The target is a peptidase from Actinomycetota: MASSAGALALVGSGEYLAESFDFERSLVLSGQRLRGDLAKYYVQIPTAAGHESAQRRDYWRNLGASAASRIGIEQKYLAVQNREDALHVDDASLDAVENAALIYFSGGDPYLLAEAMEGTALWKAIVRAYLNGASLAGCSAGAMAFCSHLVEFRSLGRHSRPGLGLIGDLQVIPHFDRMHGASRVRSLSGKPWWEVPTLGIDEMTAVVWEGGVWQVSGRGAAYLFGDPHEERVVAHAGEALELPAPVGSHGG

The starting binder is a nanobody, numbered sequentially along its chain: QVQLVESGGGMVQPGGSLRLSCAASGFRFRFYAMSWVRRAPGKGPEWVSTIRRDGSFKYYADSVKGRFTISRDNAKNTLYLQMNSLKPEDTALYYCARGRLGLVSPDGLRYWGQGTQVTVSS

Here is the predicted structure of the unmutated complex.
């Protein structure tokens, strides 16, 4: 089955905000170009925020609805808060995923998100939609969960938990510019003990896979940390990075 | 700590073939793009070829395109260069080189081996 995988975005912050309109519209348009009539929906997946109050979840739903409205595309909100919900999604939710232009994972708790989705029919449907041209984006916890490894701060980053594995041999630290401790990590070339390369992503910044290339977009920078005692690599908007290609998207 | 050790050079007649190897240690080889660079007598370094970390894409200088093939075996931490249809102008000291994580540009090569000599002459 020959098809083009969609764009994949690792987003530092800013999901659903008016300030992110141009970026999110570009992802919707990318999905529409690849999928045509199948690209009907802006699908919002709030699972990382599943432990938040009902009022907070409504806030996120409304924010996503506003983002979709600004772009001129129909929002589909998948009320999946945990693994039980993910295991029992209805046909309407699967249809929304199958006909997505963009599937966007909210921030929150990356461990909740990964645990909820791992091995489920819903997650498999989302990956299939991406492989068939839907754009896939994860903000903050969403970006973290797409990787093979999830940073575990209790071990000072020496160990990690399994992520959903769309991108192998990688872990992500979002909101990289905001954390004072993260600024110290950015200056400590060669000190962190990470199992895999670690990608820091500033707020309002994304690292996007499209056309066989990872490229930085947005206001800030992305930072790549490798082996101990080596300097980090910094990339700004328009600059490319070599990161592992997403599953099924191998390109040259 | 980064160590790159080239081998497989030697003397060969024009039109001949050689296969170079580069054994890598001291870093996690599978995460890095790798390059071959050569230095002919009396000349500065000339980039030859680069391969991405997973072997997904290969780049060649125009002077070697179609004659040389770069490859890698991540399980063995080894980089290769298959050189066919060798010409006298291919005579050079051939280096295995590595850049910074996430970069494939030849301008950013930081770590080099000691090189292996290739001599093409009748």
């Amino acid at each position: 089955m020959a098809s083009s995988a969609g764009a994949l975005a690792l987003v530092g912050s800013g999901e659903y905000l008016a300030e992110s309109f141009d970026f999110e519209r570009s992802l919707v348009l990318s999905g529409q170009r690849l999928r045509g009539d199948l690209a009907k929906y802006y699908v919002q997946i709030p699972t990382a925020a599943g432990h938040e109050s009902a009022q907070r979840r409504d806030y996120w739903r409304n924010l996503g609805a506003s983002a979709a409205s600004r772009i001129g595309i129909e929002q589909k909100y998948l009320a999946v808060q945990n693994r039980e919900d993910a295991l029992h999604v209805d046909d309407a939710s699967l249809d929304a995923v199958e006909n997505a232009a963009l599937i966007y994972f909210s921030g929150g708790d990356p461990y909740l998100l990964a645990e909820a989705m791992e091995g489920t029919a819903l997650w498999k449907a989302i990956v299939r939609a991406y492989l068939n041209g839907a754009s896939l984006a994860g903000c903050s916890a969403g970006a973290m969960a797409f990787c093979s490894h999830l940073v575990e701060f209790r071990s000072l980053g020496r160990h990690s938990r399994p992520g959903l594995g769309l991108i192998g041999d990688l872990q992500v630290i979002p909101h990289f510019d905001r954390m004072h401790g993260a600024s110290r990590v950015r200056s400590l070339s060669g000190k962190p003990w990470w199992e895999v390369p670690t990608l820091g992503i500033d707020e309002m910044t994304a690292v996007v896979w499209e056309g066989g290339v990872w490229q930085v977009s947005g206001r800030g920078a992305a930072y790549l940390f490798g082996d101990p005692h080596e300097e980090r690599v910094v990339a700004h908007a328009g600059e490319a990075l070599e990161l592992p290609a997403p599953v099924g998207s191998h390109g040259g | 700590q980064v160590q790159l050790v080239e081998s497989g050079g030697g003397m060969v007649q024009p039109g001949g073939s050689l296969r170079l190897s580069c054994a890598a240690s001291g870093f996690r080889f599978r995460f890095y793009a790798m390059s071959w660079v050569r230095r002919a007598p009396g000349k500065g370094p000339e980039w030859v070829s680069t391969i991405r970390r997973d072997g997904s894409f290969k780049y060649y200088a125009d002077s070697v395109k179609g004659r040389f093939t770069i490859s890698r075996d991540n399980a063995k931490n080894t980089l290769y260069l298959q050189m066919n249809s060798l010409k006298p102008e291919d005579t050079a000291l051939y280096y295995c080189a590595r850049g910074r994580l996430g970069l494939v540009s030849p301008d950013g090569l930081r770590y080099w081996g000691q090189g292996t000599q290739v001599t093409v002459s009748s």

All structures and binding changes here come from computation, and none is measured.

The first design swaps Y to P at position 59, L to Q at position 101 and L to D at position 103. It scores far below the starting sequence, which remains the parent. In the binder's CDR3, L101 rests against target P197 and L224, and L103 against target V233, while Y59 has no steady contact. The variant cannot be placed reliably. Polar side chains probably suit this hydrophobic patch poorly, though the proline may also distort CDR2.

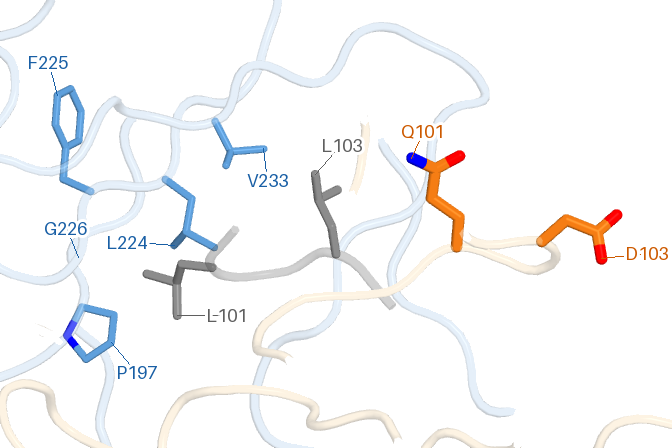
L to Q at position 101 and L to D at position 103, overlaid on the parent pose near target P197, L224 and V233, with old side chains gray, new ones orange and target residues blue. Here and below, any dashes link polar atoms that lie close in one sampled model; the description keeps to bonds found in a majority of the models.

Swapping R to E at position 28, Y to I at position 32 and F to L at position 57 is predicted to destabilize the complex greatly. In the parent's CDR1, R28 hydrogen-bonds to the backbone of target W194 and E195 and forms a salt bridge with target D227, which binder Y32 also hydrogen-bonds. Binder F57 touches target G252. No dependable pose emerges, but charge repulsion and lost hydrogen bonds are plausible causes.

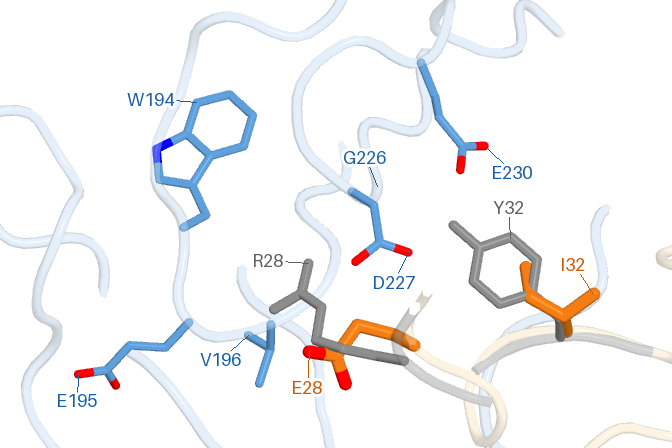
R to E at position 28 and Y to I at position 32, overlaid on the parent pose near target W194, E195 and D227.

With R to T at position 52 and V to L at position 104, the nanobody is a better predicted binder. Both positions lie against target E242 before and after. Binder R53 gains a salt bridge and a hydrogen bond with E242, and binder F31 reaches target E195. The smaller threonine may give its neighbor room, although neither swap is tested alone. Both enter the parent sequence.

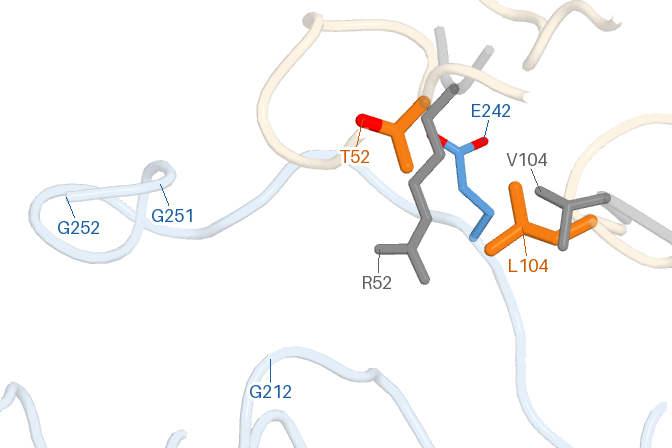
R to T at position 52 and V to L at position 104, beside target E242.

The swap of R to H at position 30 is predicted to bind worse. This CDR1 arginine forms a salt bridge with target D169, whereas histidine only grazes target D169 and E195. Shorter and mostly uncharged, it probably cannot replace the ion pair, and R30 stays.

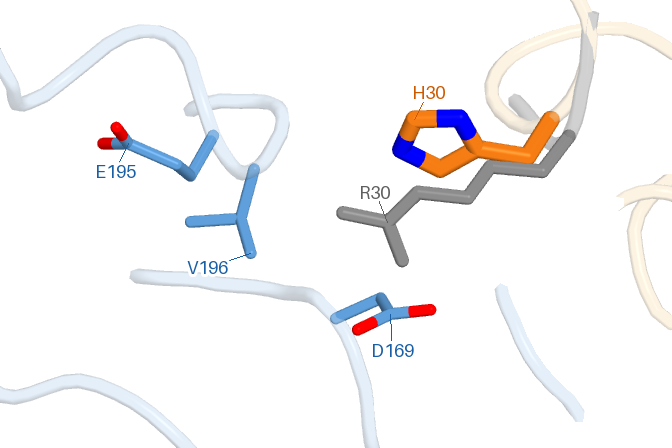
R to H at position 30, with target D169, E195 and V196.

The next design combines F to Y at position 31, T to S at position 52 and R to K at position 53, and is a far poorer predicted binder. In the parent, F31 nestles against target D169, E195, V196 and P197, while binder T52 and R53 engage target E242. Each swap is conservative, yet together they leave no trustworthy pose, so the contacts cannot identify the cause.

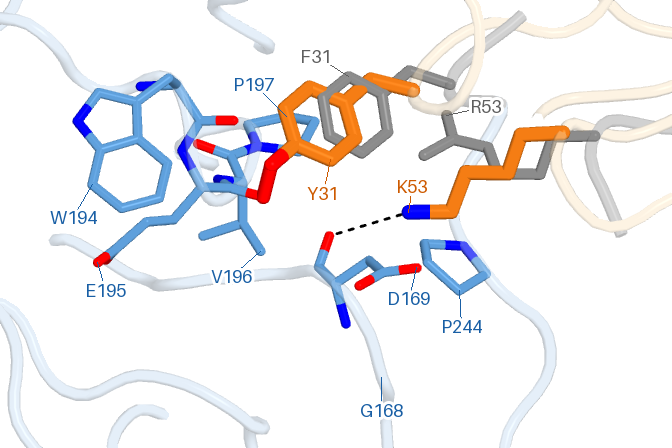
R to K at position 53 and F to Y at position 31, with target D169, V196, P197 and P244.

Changing R to L at position 28, F to P at position 31 and G to Y at position 102 gives a design that scores far below the parent sequence. Its placement is uncertain. Leucine cannot make the side-chain hydrogen bonds of R28, and proline lacks the broad ring of F31. Binder G102 bonds backbone to backbone with target E242, a close approach that may leave no room for tyrosine.

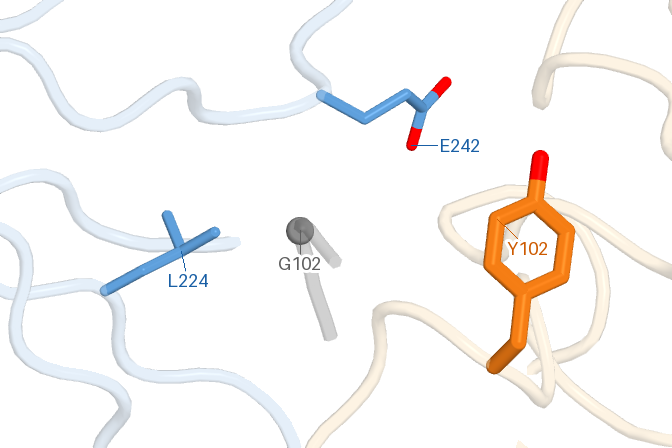
G to Y at position 102, overlaid on the parent pose near target L224 and E242.

On its own, R to S at position 53 is predicted to stabilize the complex. This CDR2 arginine forms a salt bridge with target E242 and lies along target L243 and P244. Serine gives these up, but keeps the backbone hydrogen bond to E242 and bonds to it through its hydroxyl too. Perhaps a short polar group fits with less strain than a long, flexible one. S53 joins the parent sequence.

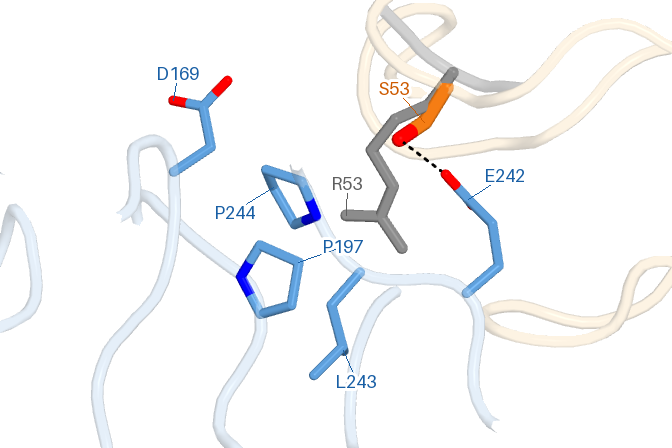
R to S at position 53, with target E242, L243 and P244.

A design with R to Q at position 30 and G to R at position 102 is predicted to bind much worse. It has no reliable pose, so only the parent's contacts offer clues. Glutamine lacks the charge that pairs with target D169, and arginine at 102 may crowd the backbone contact with target E242. Either or both could be responsible.

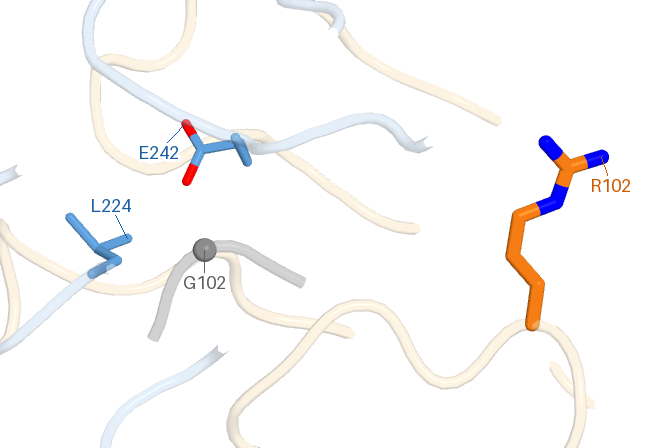
G to R at position 102, overlaid on the parent pose beside target L224 and E242.

Together, S to V at position 56, G to H at position 99 and S to G at position 105 score above the parent sequence. Binder S56 makes a backbone hydrogen bond to target G251, whereas valine settles against target A245, S249 and H250. This packing is a plausible benefit. Positions 99 and 105 have no steady contact before or after, but could influence the shape of CDR3. All three swaps are carried forward.

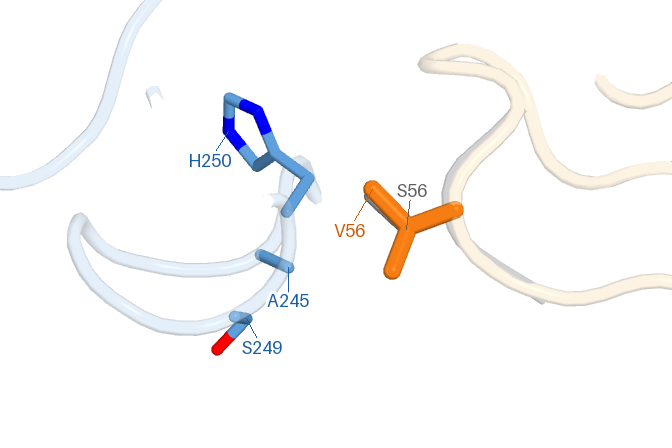
S to V at position 56, with target A245, S249 and H250.

Swapping T to G at position 52, S to R at position 53 and V to I at position 56 yields a poorer predicted binder. Glycine nearly loses the threonine's contact with target E242, and isoleucine keeps only target H250 among the valine's partners. Arginine recovers its salt bridge with E242, which apparently does not make up for the other changes.

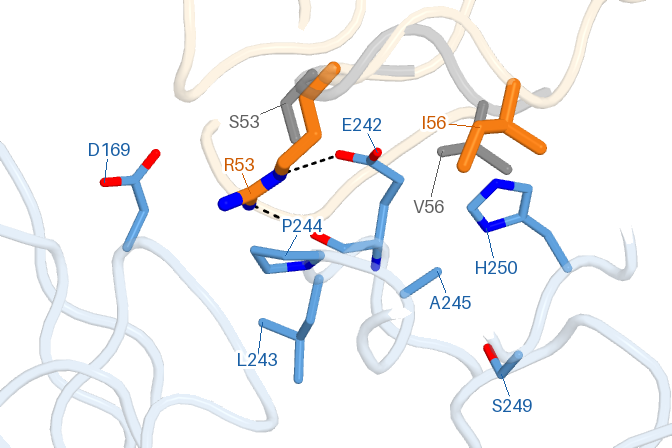
S to R at position 53 and V to I at position 56, with target E242, A245, S249 and H250.

The combination of S to R at position 53, D to L at position 54 and L to K at position 104 is predicted to destabilize the complex severely. Binder D54 sits near the like charge of target E242, but also hydrogen-bonds to the backbone of target A245. Binder L104 leans on E242. The new charges look complementary to that glutamate, yet no credible pose results. The parent's hydrogen bonds and packing may matter more than charge here.

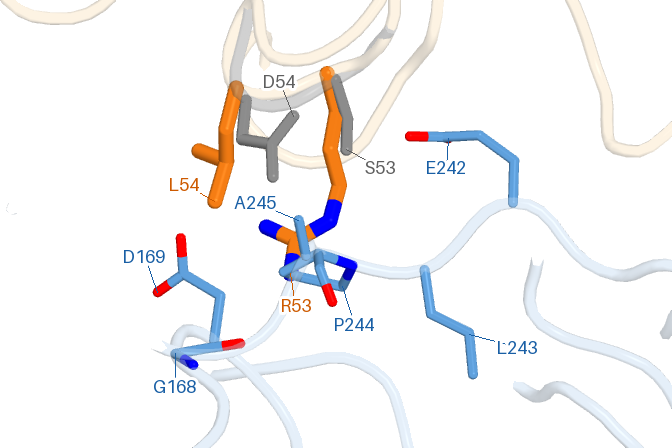
S to R at position 53 and D to L at position 54, overlaid on the parent pose near target E242 and A245.

With F to M at position 57, the design scores about level with the parent sequence. The CDR2 phenylalanine lies against target W209, while methionine touches target G251 instead. One contact seems to substitute for the other, and the parent keeps F57.

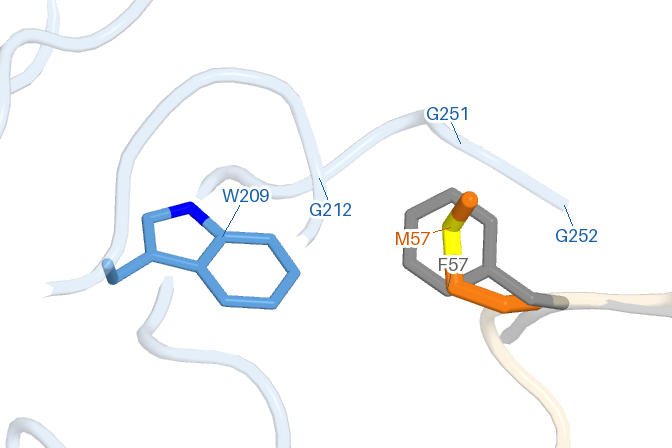
F to M at position 57, with target W209 and G251.

Pairing T to G at position 52 with S to R at position 53 is predicted to bind far worse. Again glycine scarcely reaches target E242, while arginine forms its salt bridge there. Binder R30 also loses packing against target D169, and binder V56 against target A245. The drop is larger than when isoleucine at 56 accompanies these swaps, so that isoleucine need not be harmful in itself.

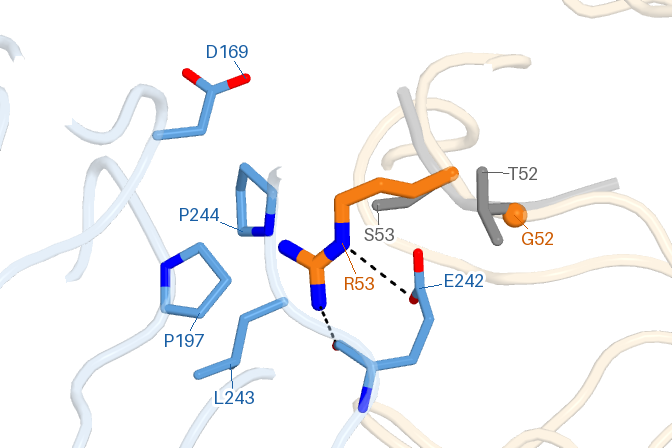
S to R at position 53 and T to G at position 52, with target E242, L243 and P244.

Alone, S to R at position 53 scores below the parent sequence. Arginine trades the serine's side-chain hydrogen bond for a salt bridge with target E242 and broader contact with target L243 and P244, so the contacts do not readily explain the loss. The result does agree with the earlier reverse swap. It is also milder than the preceding design's, which suggests that glycine at 52 carries its own cost.

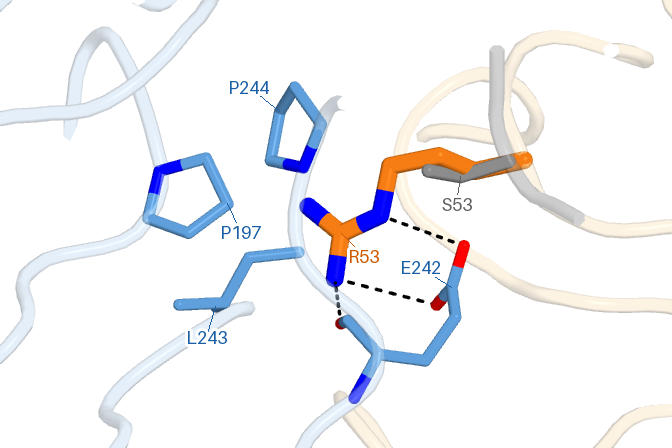
S to R at position 53, with target P197, E242, L243 and P244.

The best design overall carries T52, S53, V56, H99, L104 and G105, and is predicted to bind far better than the start, with a confidently modelled interface: QVQLVESGGGMVQPGGSLRLSCAASGFRFRFYAMSWVRRAPGKGPEWVSTITSDGVFKYYADSVKGRFTISRDNAKNTLYLQMNSLKPEDTALYYCARHRLGLLGPDGLRYWGQGTQVTVSS

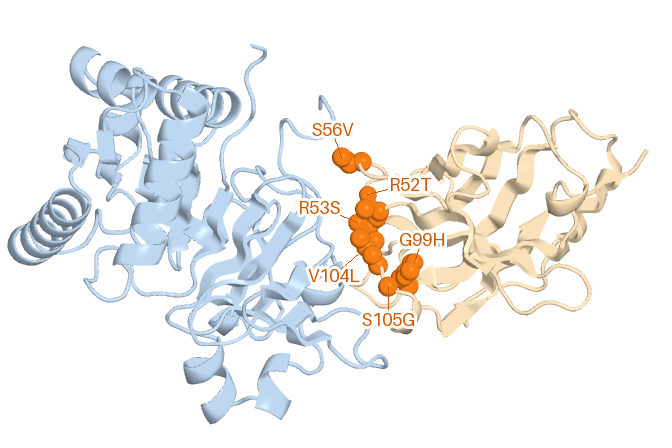
The whole final complex, with the target pale blue, the binder pale orange and side chains that differ from the start as orange spheres.

Against this target, the predictions favor a binder that uses all three CDRs. In CDR1, they favor arginine at 30 to pair with target D169. The best design also keeps arginine at 28 for the backbone of target W194 and E195, and phenylalanine at 31 over target V196 and P197. In CDR3, it keeps leucines at 101 and 103 on the hydrophobic patch of target P197, L224, F225 and V233, and glycine at 102 against the backbone of target E242. Apart from position 30, these preferences rest on combined swaps. Binder R98 and R100 contact target E230 and R232, respectively, but are untested.

Around target E242, the predictions favor small polar side chains, threonine at 52 and serine at 53, accompanied by aspartate at 54 and leucine at 104. A branched hydrophobic residue at 56 appears to suit the target loop around H250, and position 57 accepts phenylalanine or methionine. The predictions disfavor arginine at 53 despite its salt bridge, as well as designs that put glycine at 52, remove the CDR1 arginines, add bulk at 102 or place polar groups at 101 and 103.